Client: My target is an Abi-like protein from Lactobacillales. What is its binding site like?

Consultant: It is a helix and nearby loops, where exposed hydrophobic side chains lie among arginines and small polar residues. All structures and outcomes discussed here are computed predictions, not laboratory measurements.

Client: The target sequence is: MVNGQSTNSLMRHIRNNHGITIYGSKHKKYLLRMGYYHGYKGYRFYRSRQNLFNFSNFDEIVAIYNFDTALKDLLFSPLVSCETHIKNYILDELVSNSDPIFEGIYINKLTDCMHFASNQRTDMLKKRLNLQKNVHTSIHMNYNKNKMVTNKINSGAQIPLWIVFEILSFGKLGDFVEQMHRDYRKNVLNILGIYDVMDTNASHLTNHIFILNELRNAIAHNHIIFDTRFKKRNINRTLLNDMSLKYRISNIRFNSIVDYFMLIVMYLKGFGYSKTELRRLIRDFEQIVDNLDNEIPKSEFHRILGTDIYRKINSISSYV

My starting minibinder, 63 residues long, is: MSIEEEIEELFEDFVRPVSYVISVYRKDKKSGSSSEEEDEFFADIIERLFRFFLEDVFGVLSR

The predicted pose of the binder on its target:
């Protein structure tokens, strides 16, 4: 009969086969907390299995685990706030003093596809049809599960945009915003005080949503985030330039978690969060970074966060 | 479109953001906030824009 390995056996494997000093009840408890298969094995490397950390003590793995956990604890609530506030700003822009019904907004407030060449127009019309399909699928799935959807349908009323935004995922909101006429995207960015004049299509709003969504989903699924291995999107070069100019930091590429924190803070400031609130969030982030800095080799710390990490943190403090 | 025309378009796409970056630099200098560190930052941004341009040029040339 083939049994799973005991925790003590896994500790011996880590020691003997990976060359990592591990012993005692403290390390055993941490191995149980993080798990061997989905925790420890994922904390051994930077982004991919080929890029192993040069660690000699399990305390260094614990430092990575604690860093990753503390980042999730700090960033999840602000990300949920960003999602909610972005939805509300878009909603206010689209429905203030106008018909709030989704179908009317779908017909009248999306990008004018007839302005584009035939091949681009076809692609955009396919995206618009897919958006409509996804909204109606969300309504269908939420009937008899969401009170607002159910009450509207049972009364024979049309579905207003605020109900659609309640049942759409953050990623699907990004798809909607992409199809939204650029003047509405521009107005939202202007109200937030972050509009980039080089971004004539106001596409940064869409791209910010997709960047934030990738991190938010990684945290919600308890995936590893500290080294940005969750990142799948190529980031628009104009967006990178805009953030570099706003923060006066040249090395912003979203290859470090601090770059995501910069984007979060940029939005929280735009929403009107106080300097006191923002500076507390920044101090808590700096403390999480300091703890890692003290617990792993400097070469590995700089591989994760860059040699400019404290300059980036100071820049965020200056920005707010 | 010819390769030469594609490269010319890439150059125009490079010049536009460089001009904007220079305008930001000049604004900072007028406000008296200029420093050696700030000069290095703006040089780094322009270098990054030039590197993107070169990547795009060699992308066209390698087809």
């Amino acid at each position: 009969m083939v049994n799973g390995q005991s925790t003590n056996s896994l500790m011996r494997h880590i020691r003997n086969n990976h060359g990592i000093t591990i012993y005692g009840s403290k390390h055993k408890k941490y191995l149980l907390r993080m798990g061997y298969y989905h925790g420890y094995k994922g904390y051994r490397f930077y982004r991919s299995r080929q890029n192993l950390f040069n660690f000699s003590n399990f305390d260094e793995i614990v430092a990575i685990y604690n860093f990753d956990t503390a980042l999730k604890d700090l960033l999840f609530s602000p990300l949920v706030s960003c999602e909610t506030h972005i939805k509300n700003y878009i909603l206010d822009e689209l429905v203030s003093n106008s018909d709030p019904i989704f179908e009317g907004i779908y017909i009248n407030k999306l990008t004018d596809c007839m302005h584009f060449a035939s091949n681009q127009r076809t692609d955009m019309l396919k995206k618009r049809l897919n958006l409509q399909k996804n909204v109606h699928t969300s309504i269908h799935m939420n009937y008899n599960k969401n009170k607002m959807v159910t009450n509207k349908i049972n009364s024979g009323a049309q579905i207003p945009l605020w109900i659609v935004f309640e049942i759409l995922s953050f990623g699907k909101l990004g798809d909607f915003v992409e199809q939204m006429h650029r003047d509405y995207r521009k107005n939202v960015l202007n109200i937030l005080g972050i509009y980039d004049v080089m971004d004539t299509n106001a596409s940064h709003l869409t791209n910010h949503i997709f960047i934030l969504n990738e991190l938010r989903n990684a945290i919600a699924h308890n995936h590893i985030i500290f080294d940005t291995r969750f990142k799948k999107r190529n980031i628009n070069r104009t967006l990178l330039n805009d953030m570099s100019l706003k923060y006066r930091i040249s090395n912003i590429r979203f290859n470090s978690i601090v770059d995501y924190f910069m984007l979060i803070v940029m939005y929280l400031k735009g929403f009107g969060y106080s300097k006191t609130e923002l500076r507390r969030l920044i101090r808590d982030f700096e403390q999480i970074v300091d703890n890692l800095d003290n617990e792993i080799p400097k070469s590995e710390f700089h591989r994760i966060l860059g040699t400019d990490i404290y300059r980036k943190i100071n820049s965020i403090s200056s920005y707010v | 479109m010819s390769i030469e025309e594609e490269i010319e378009e890439l150059f125009e796409d490079f010049v536009r953001p460089v001009s904007y970056v220079i305008s930001v630099y000049r604004k900072d200098k007028k406000s008296g906030s200029s420093s050696e560190e700030e000069d290095e930052f703006f040089a780094d941004i322009i270098e990054r824009l030039f590197r993107f341009f070169l990547e795009d040029v060699f992308g066209v040339l390698s087809r």

How do they meet?

Consultant: On the binder's first helix, Pro17 and Tyr20 rest against target Met198, and Asp28 pairs with target Arg248. On its second, Phe41 covers a patch around target Leu245, Arg48 hydrogen-bonds to target Ser244 and nearby backbone, and Glu55 and Asp56 pair with target Arg237.

Client: The first step mutates the binder's first helix. What does Pro17Asn + Ser31Ala do?

Consultant: It is predicted to boost binding, and both mutations are carried forward. Asn17 touches target Met198 as proline did, while position 31 has no lasting target contact either way. Nearby contacts rearrange, with binder Phe42 now meeting target Leu245 and Arg248. Removing proline may relax the helix, but alanine also favors helices, so neither mutation gets sole credit.

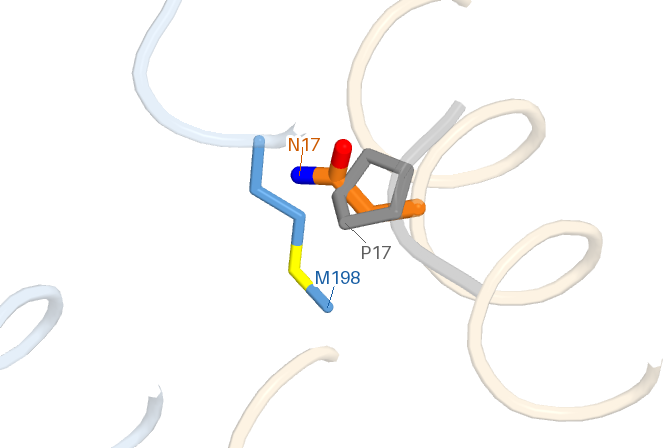
Pro17Asn beside target Met198, with the old binder overlaid on the new pose, the old side chain gray, the new one orange and target residues blue. Only one of the repeated predictions is pictured each time, with dashes for its possible hydrogen bonds; only those that persist from model to model count as bonds in the text.

Client: What about Phe52Gln, on the second helix?

Consultant: This is expected to be a stronger binder and becomes the best design so far. Phenylalanine lay against target Arg237, Thr238 and Asn241. Glutamine stays against Arg237 and hydrogen-bonds to Asn241, so an amide seems to suit this polar patch. Binder Tyr20, Val21 and Val24 also gain contact with target Leu245.

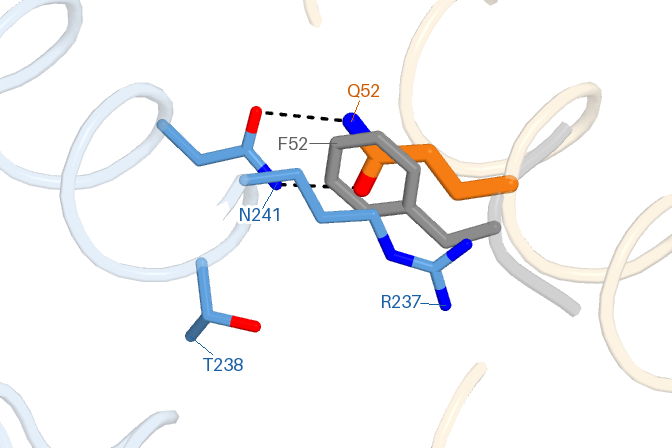
Phe52Gln with target Arg237, Thr238 and Asn241.

Client: And Glu37Asp + Glu55Arg, along the same helix?

Consultant: The pair is predicted to diminish binding and is dropped. Position 37 hardly engaged the target. At 55, a salt bridge to target Arg237 gives way to two neighboring positive charges, the likelier cause.

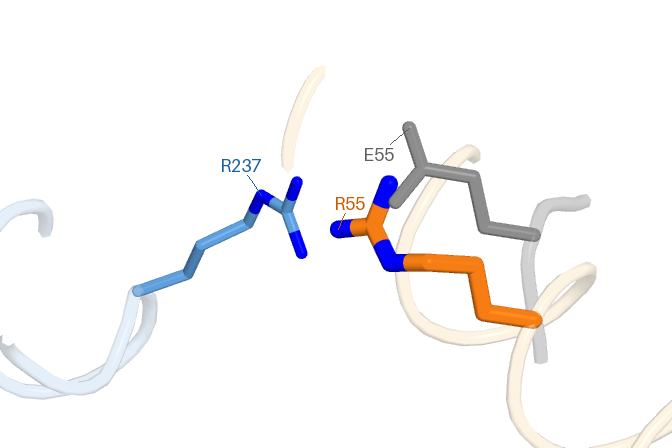
Glu55Arg beside target Arg237.

Client: How does Gln52Glu fare?

Consultant: It is expected to give a weaker binder, so glutamine stays. Glutamate still lies against target Arg237 and hydrogen-bonds to target Asn241. An acid beside an arginine looks attractive, and the contacts don't explain the loss.

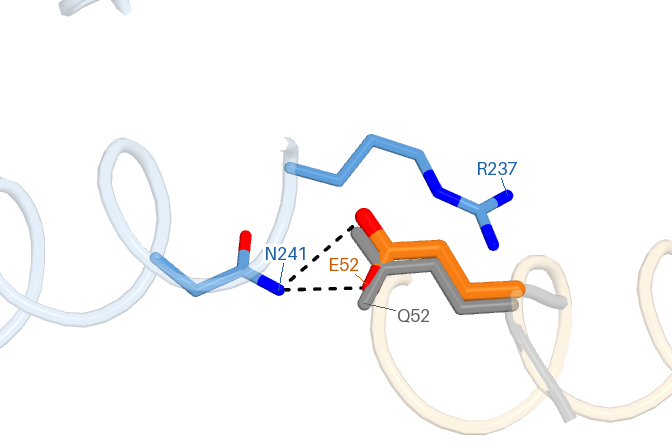
Gln52Glu with target Arg237 and Asn241.

Client: What happens with Asn17Leu + Asp28Tyr, on the first helix?

Consultant: Binding is predicted to diminish sharply, and neither is kept. The variant cannot be placed reliably, so its contacts are unknown. Tyrosine cannot replace Asp28's salt bridge to target Arg248, though swapping the residue beside target Met198 may matter too.

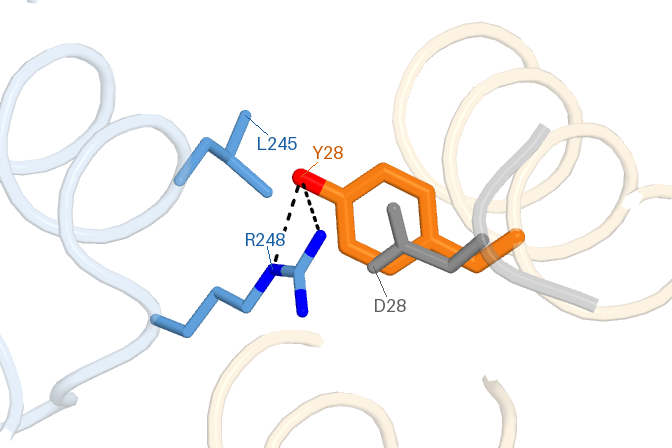
Asp28Tyr with target Leu245 and Arg248.

Client: Suppose the step is Val24Ile + Arg48Lys?

Consultant: Expect a weaker binder than the best design so far. Isoleucine keeps valine's contact with target Leu245. Arg48, however, hydrogen-bonded to target Asn241, Ser244 and the Ser250 backbone, and lysine only grazes them. Its single amino group probably cannot span the partners that arginine's broad guanidinium reaches.

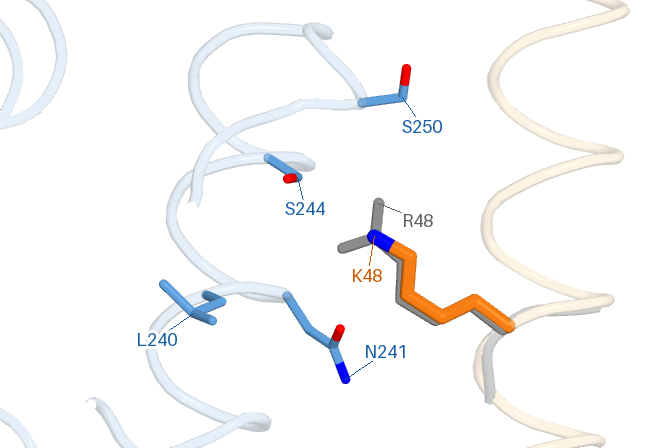
Arg48Lys with target Leu240, Asn241, Ser244 and Ser250.

Client: What does Phe41Thr do by itself?

Consultant: It is predicted to diminish binding greatly, so phenylalanine remains. The ring covered target Ser244, Leu245, Arg248 and Ile249. Threonine reaches the loop from Arg248 to Ser250 but loses the two helical residues, and binder Gln52 loses its contacts too. The large hydrophobic ring appears to seat the whole second helix.

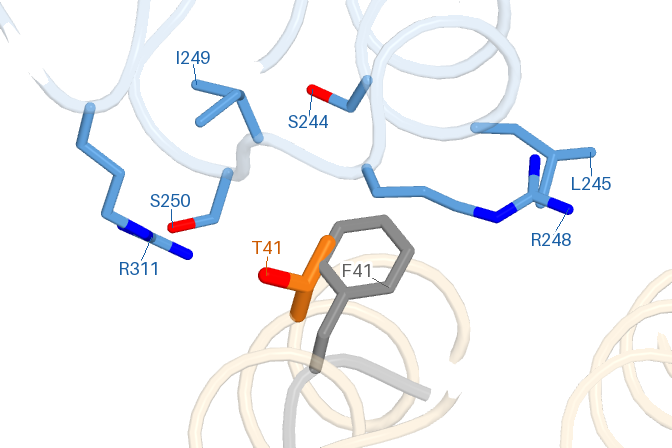
Phe41Thr with target Ser244, Leu245, Arg248, Ile249 and Ser250.

Client: And Phe41Leu + Glu55Lys?

Consultant: A much weaker binder is expected, and it is set aside. No dependable structure of the complex emerges. Leucine offers less surface than the ring, and lysine puts a positive charge where glutamate paired with target Arg237. Either could contribute.

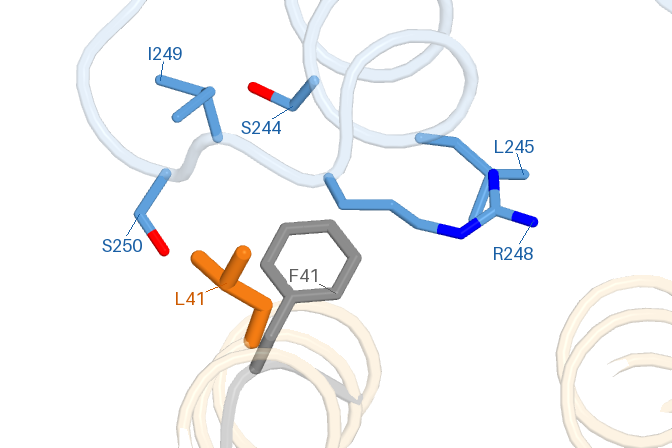
Phe41Leu overlaid on the earlier design's pose, near target Ser244, Leu245, Arg248 and Ile249.

Client: How about Val24Gln + Arg48Thr?

Consultant: This step is predicted to diminish binding and is not retained. Polar Gln24 loses valine's contact with target Leu245. The short Thr48 keeps a hydrogen bond to the target's Ser250 backbone but loses those to Asn241 and Ser244. Both losses plausibly count.

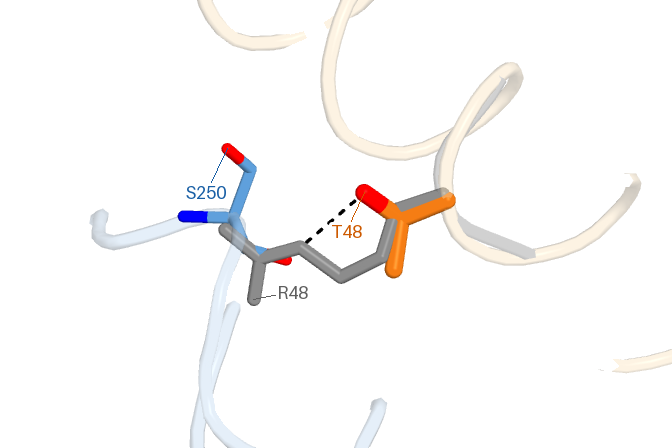
Arg48Thr near target Ser250, with the old binder overlaid on the new pose.

Client: What comes of Phe42Tyr + Gln52Ile, both on the second helix?

Consultant: They are expected to make a far weaker binder, so both are discarded. Tyr42 stays against target Leu245 and now hydrogen-bonds to target Arg248. Ile52 still touches target Arg237, but its side chain cannot hydrogen-bond to Asn241. That fits a preference for an amide at 52, although the tyrosine may share the blame.

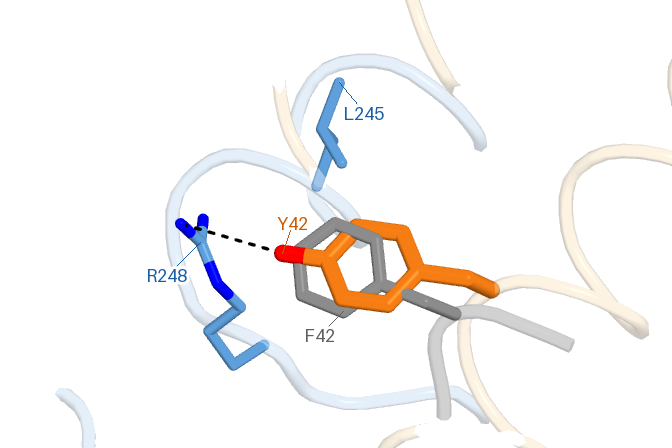
Phe42Tyr with target Leu245 and Arg248.

Client: And Val24Tyr + Gln52Glu?

Consultant: Binding is predicted to diminish markedly against the best design so far. Tyr24 reaches target Arg248 as well as Leu245, but binder residues 48 and 52 both lose their hydrogen bonds to target Asn241. Glu52 was unfavorable alone, and the bulky ring may add to that by shifting the binder.

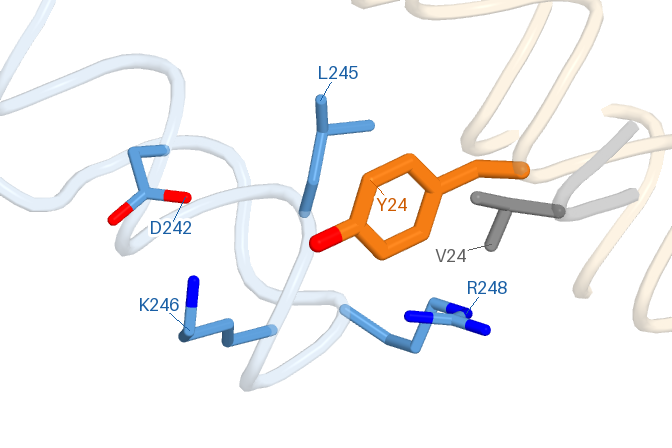
Val24Tyr with target Asp242, Leu245, Lys246 and Arg248.

Client: What is the outlook for Arg48Lys + Asp56Pro?

Consultant: It is expected to be a much weaker binder and goes no further. Lysine again loses arginine's hydrogen bonds, while proline removes Asp56's salt bridge to target Arg237. Lacking a backbone amide hydrogen, proline may also disturb the second helix.

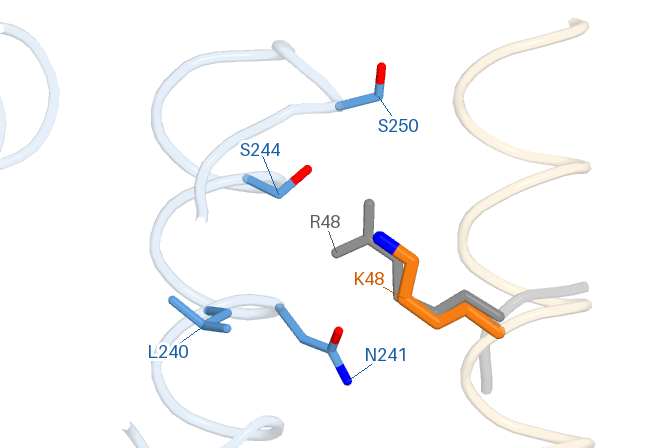
Arg48Lys beside target Leu240, Asn241, Ser244 and Ser250.

Client: Where does Phe41Tyr + Glu55Arg lead?

Consultant: It is predicted to diminish binding severely, and neither mutation stays. There is no trustworthy pose to read contacts from. The added hydroxyl may fit poorly in the patch around target Leu245, and Arg55 again reverses the charge facing target Arg237.

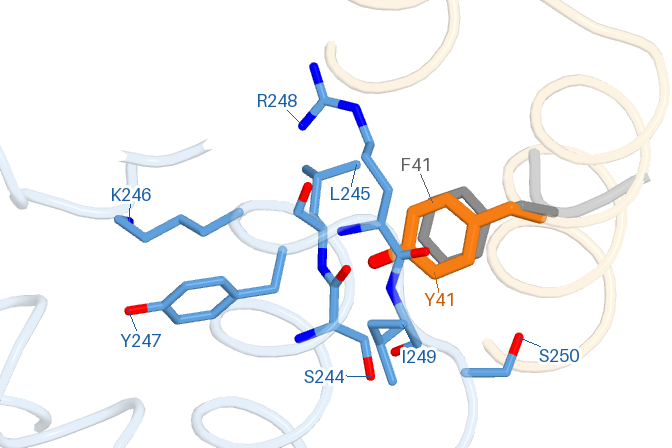
Phe41Tyr overlaid on the earlier design's pose, with target residues Ser244 through Ser250.

Client: What about Tyr20Phe + Arg48Leu?

Consultant: Expect a far weaker binder, leaving the best design so far unchanged. Phe20 preserves tyrosine's contacts with target Val197, Met198 and Leu245. Leu48 merely brushes target Asn241 and has no side-chain donor for hydrogen bonds, making it the more likely cause.

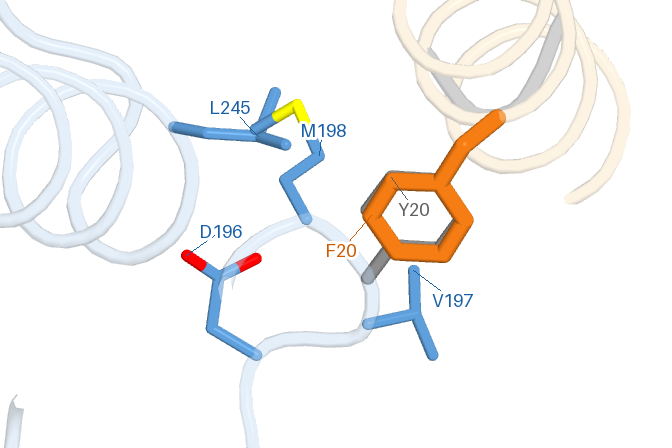
Tyr20Phe with target Asp196, Val197, Met198 and Leu245.

Client: How does Val24Leu + Ile45Met fare?

Consultant: It is predicted to boost binding and becomes the best design so far. Leu24 maintains the contact with target Leu245. Where Ile45 touched only Leu245, the longer, flexible methionine also reaches target Asn241 and Ser244. Binder Tyr20 and Phe42 lose contact with Leu245, yet the new pair may fill the space around it better. Neither mutation is assessed alone.

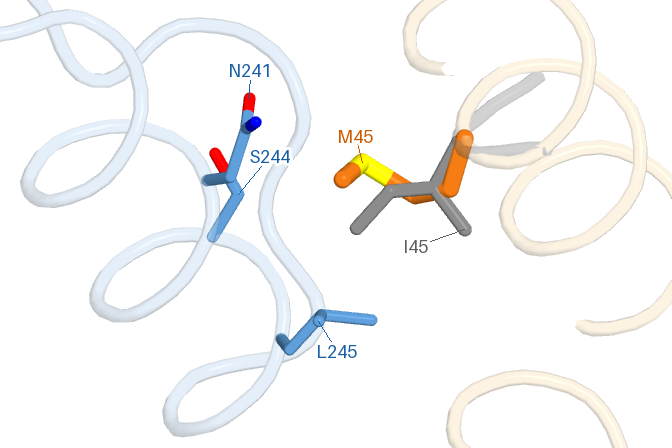
Ile45Met with target Asn241, Ser244 and Leu245.

Client: From there, what does Lys29Val + Gln52Glu do?

Consultant: A weaker binder is expected, so both are left behind. Position 29, on the first helix, has no stable target contact before or after. Glu52 keeps the hydrogen bond to target Asn241 and gains a salt bridge to target Arg237, but loses a backbone hydrogen bond to it. The contacts give no clear explanation, though the result agrees with Gln52Glu alone.

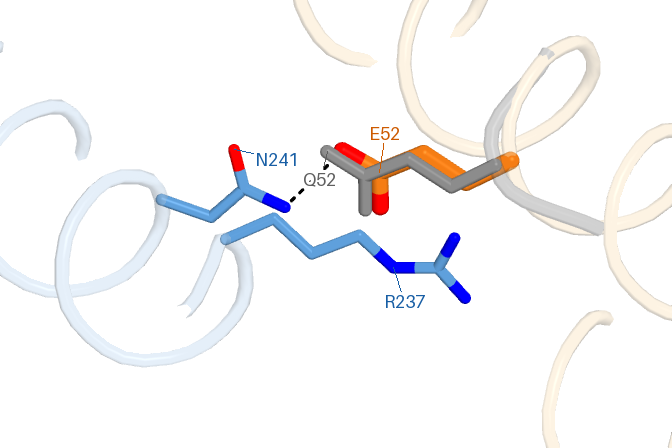
Gln52Glu beside target Arg237 and Asn241.

Client: And Met45Gln + Gln52Glu?

Consultant: Together they are predicted to diminish binding greatly and are rejected. Gln45 retains only target Leu245, Glu52 leaves target Arg237, and binder Arg48 loses its hydrogen bonds to target Ser244 and Ser250. Methionine's nonpolar reach may help hold its neighbors in place, though Glu52 probably adds its own cost.

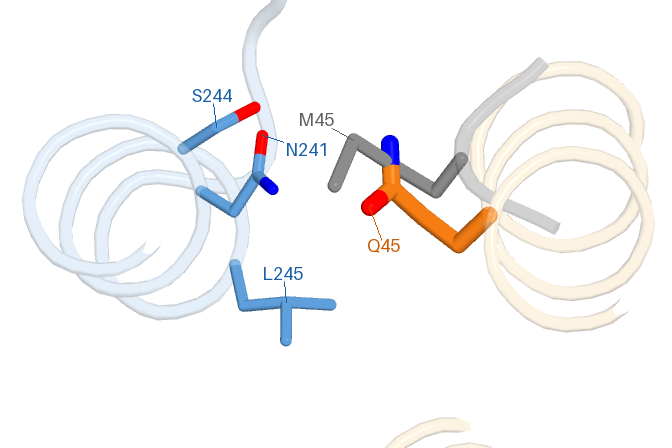
Met45Gln with target Asn241, Ser244 and Leu245.

Client: Which design is best overall?

Consultant: The one carrying Pro17Asn + Val24Leu + Ser31Ala + Ile45Met + Phe52Gln, which is expected to be a much stronger binder than the start and has a confidently predicted interface. Its sequence is: MSIEEEIEELFEDFVRNVSYVISLYRKDKKAGSSSEEEDEFFADMIERLFRQFLEDVFGVLSR

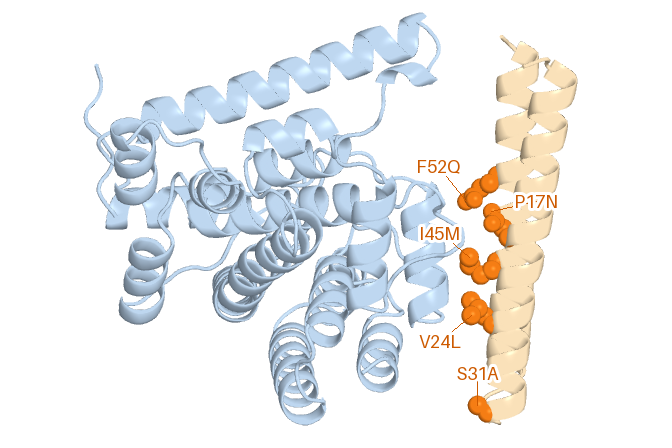
The whole final complex, with the target pale blue, the binder pale orange and side chains that differ from the start as orange spheres.

Client: So what does this target want from a binder?

Consultant: The predictions favor a hydrophobic center around target Leu245: a phenylalanine ring at binder position 41, flexible methionine at 45, and aliphatic side chains at 21 and 24. Beside it, binder Asn17 and Tyr20 cover target Met198.

Around that center, they favor specific polar partners. Binder Arg48 hydrogen-bonds to target Ser244 and the Ser250 backbone, and the neutral amide of binder Gln52 meets target Asn241. Binder acids answer the target's arginines, Asp28 and Glu38 for Arg248, and Glu55 and Asp56 for Arg237.

The clearest things to avoid, since each is predicted to diminish binding alone, are threonine at 41 and glutamate at 52. Paired mutations argue, less directly, against replacing Arg48, putting a positive charge at 55, removing the acids at 28 or 56, and placing glutamine at 24 or 45 or tyrosine at 24.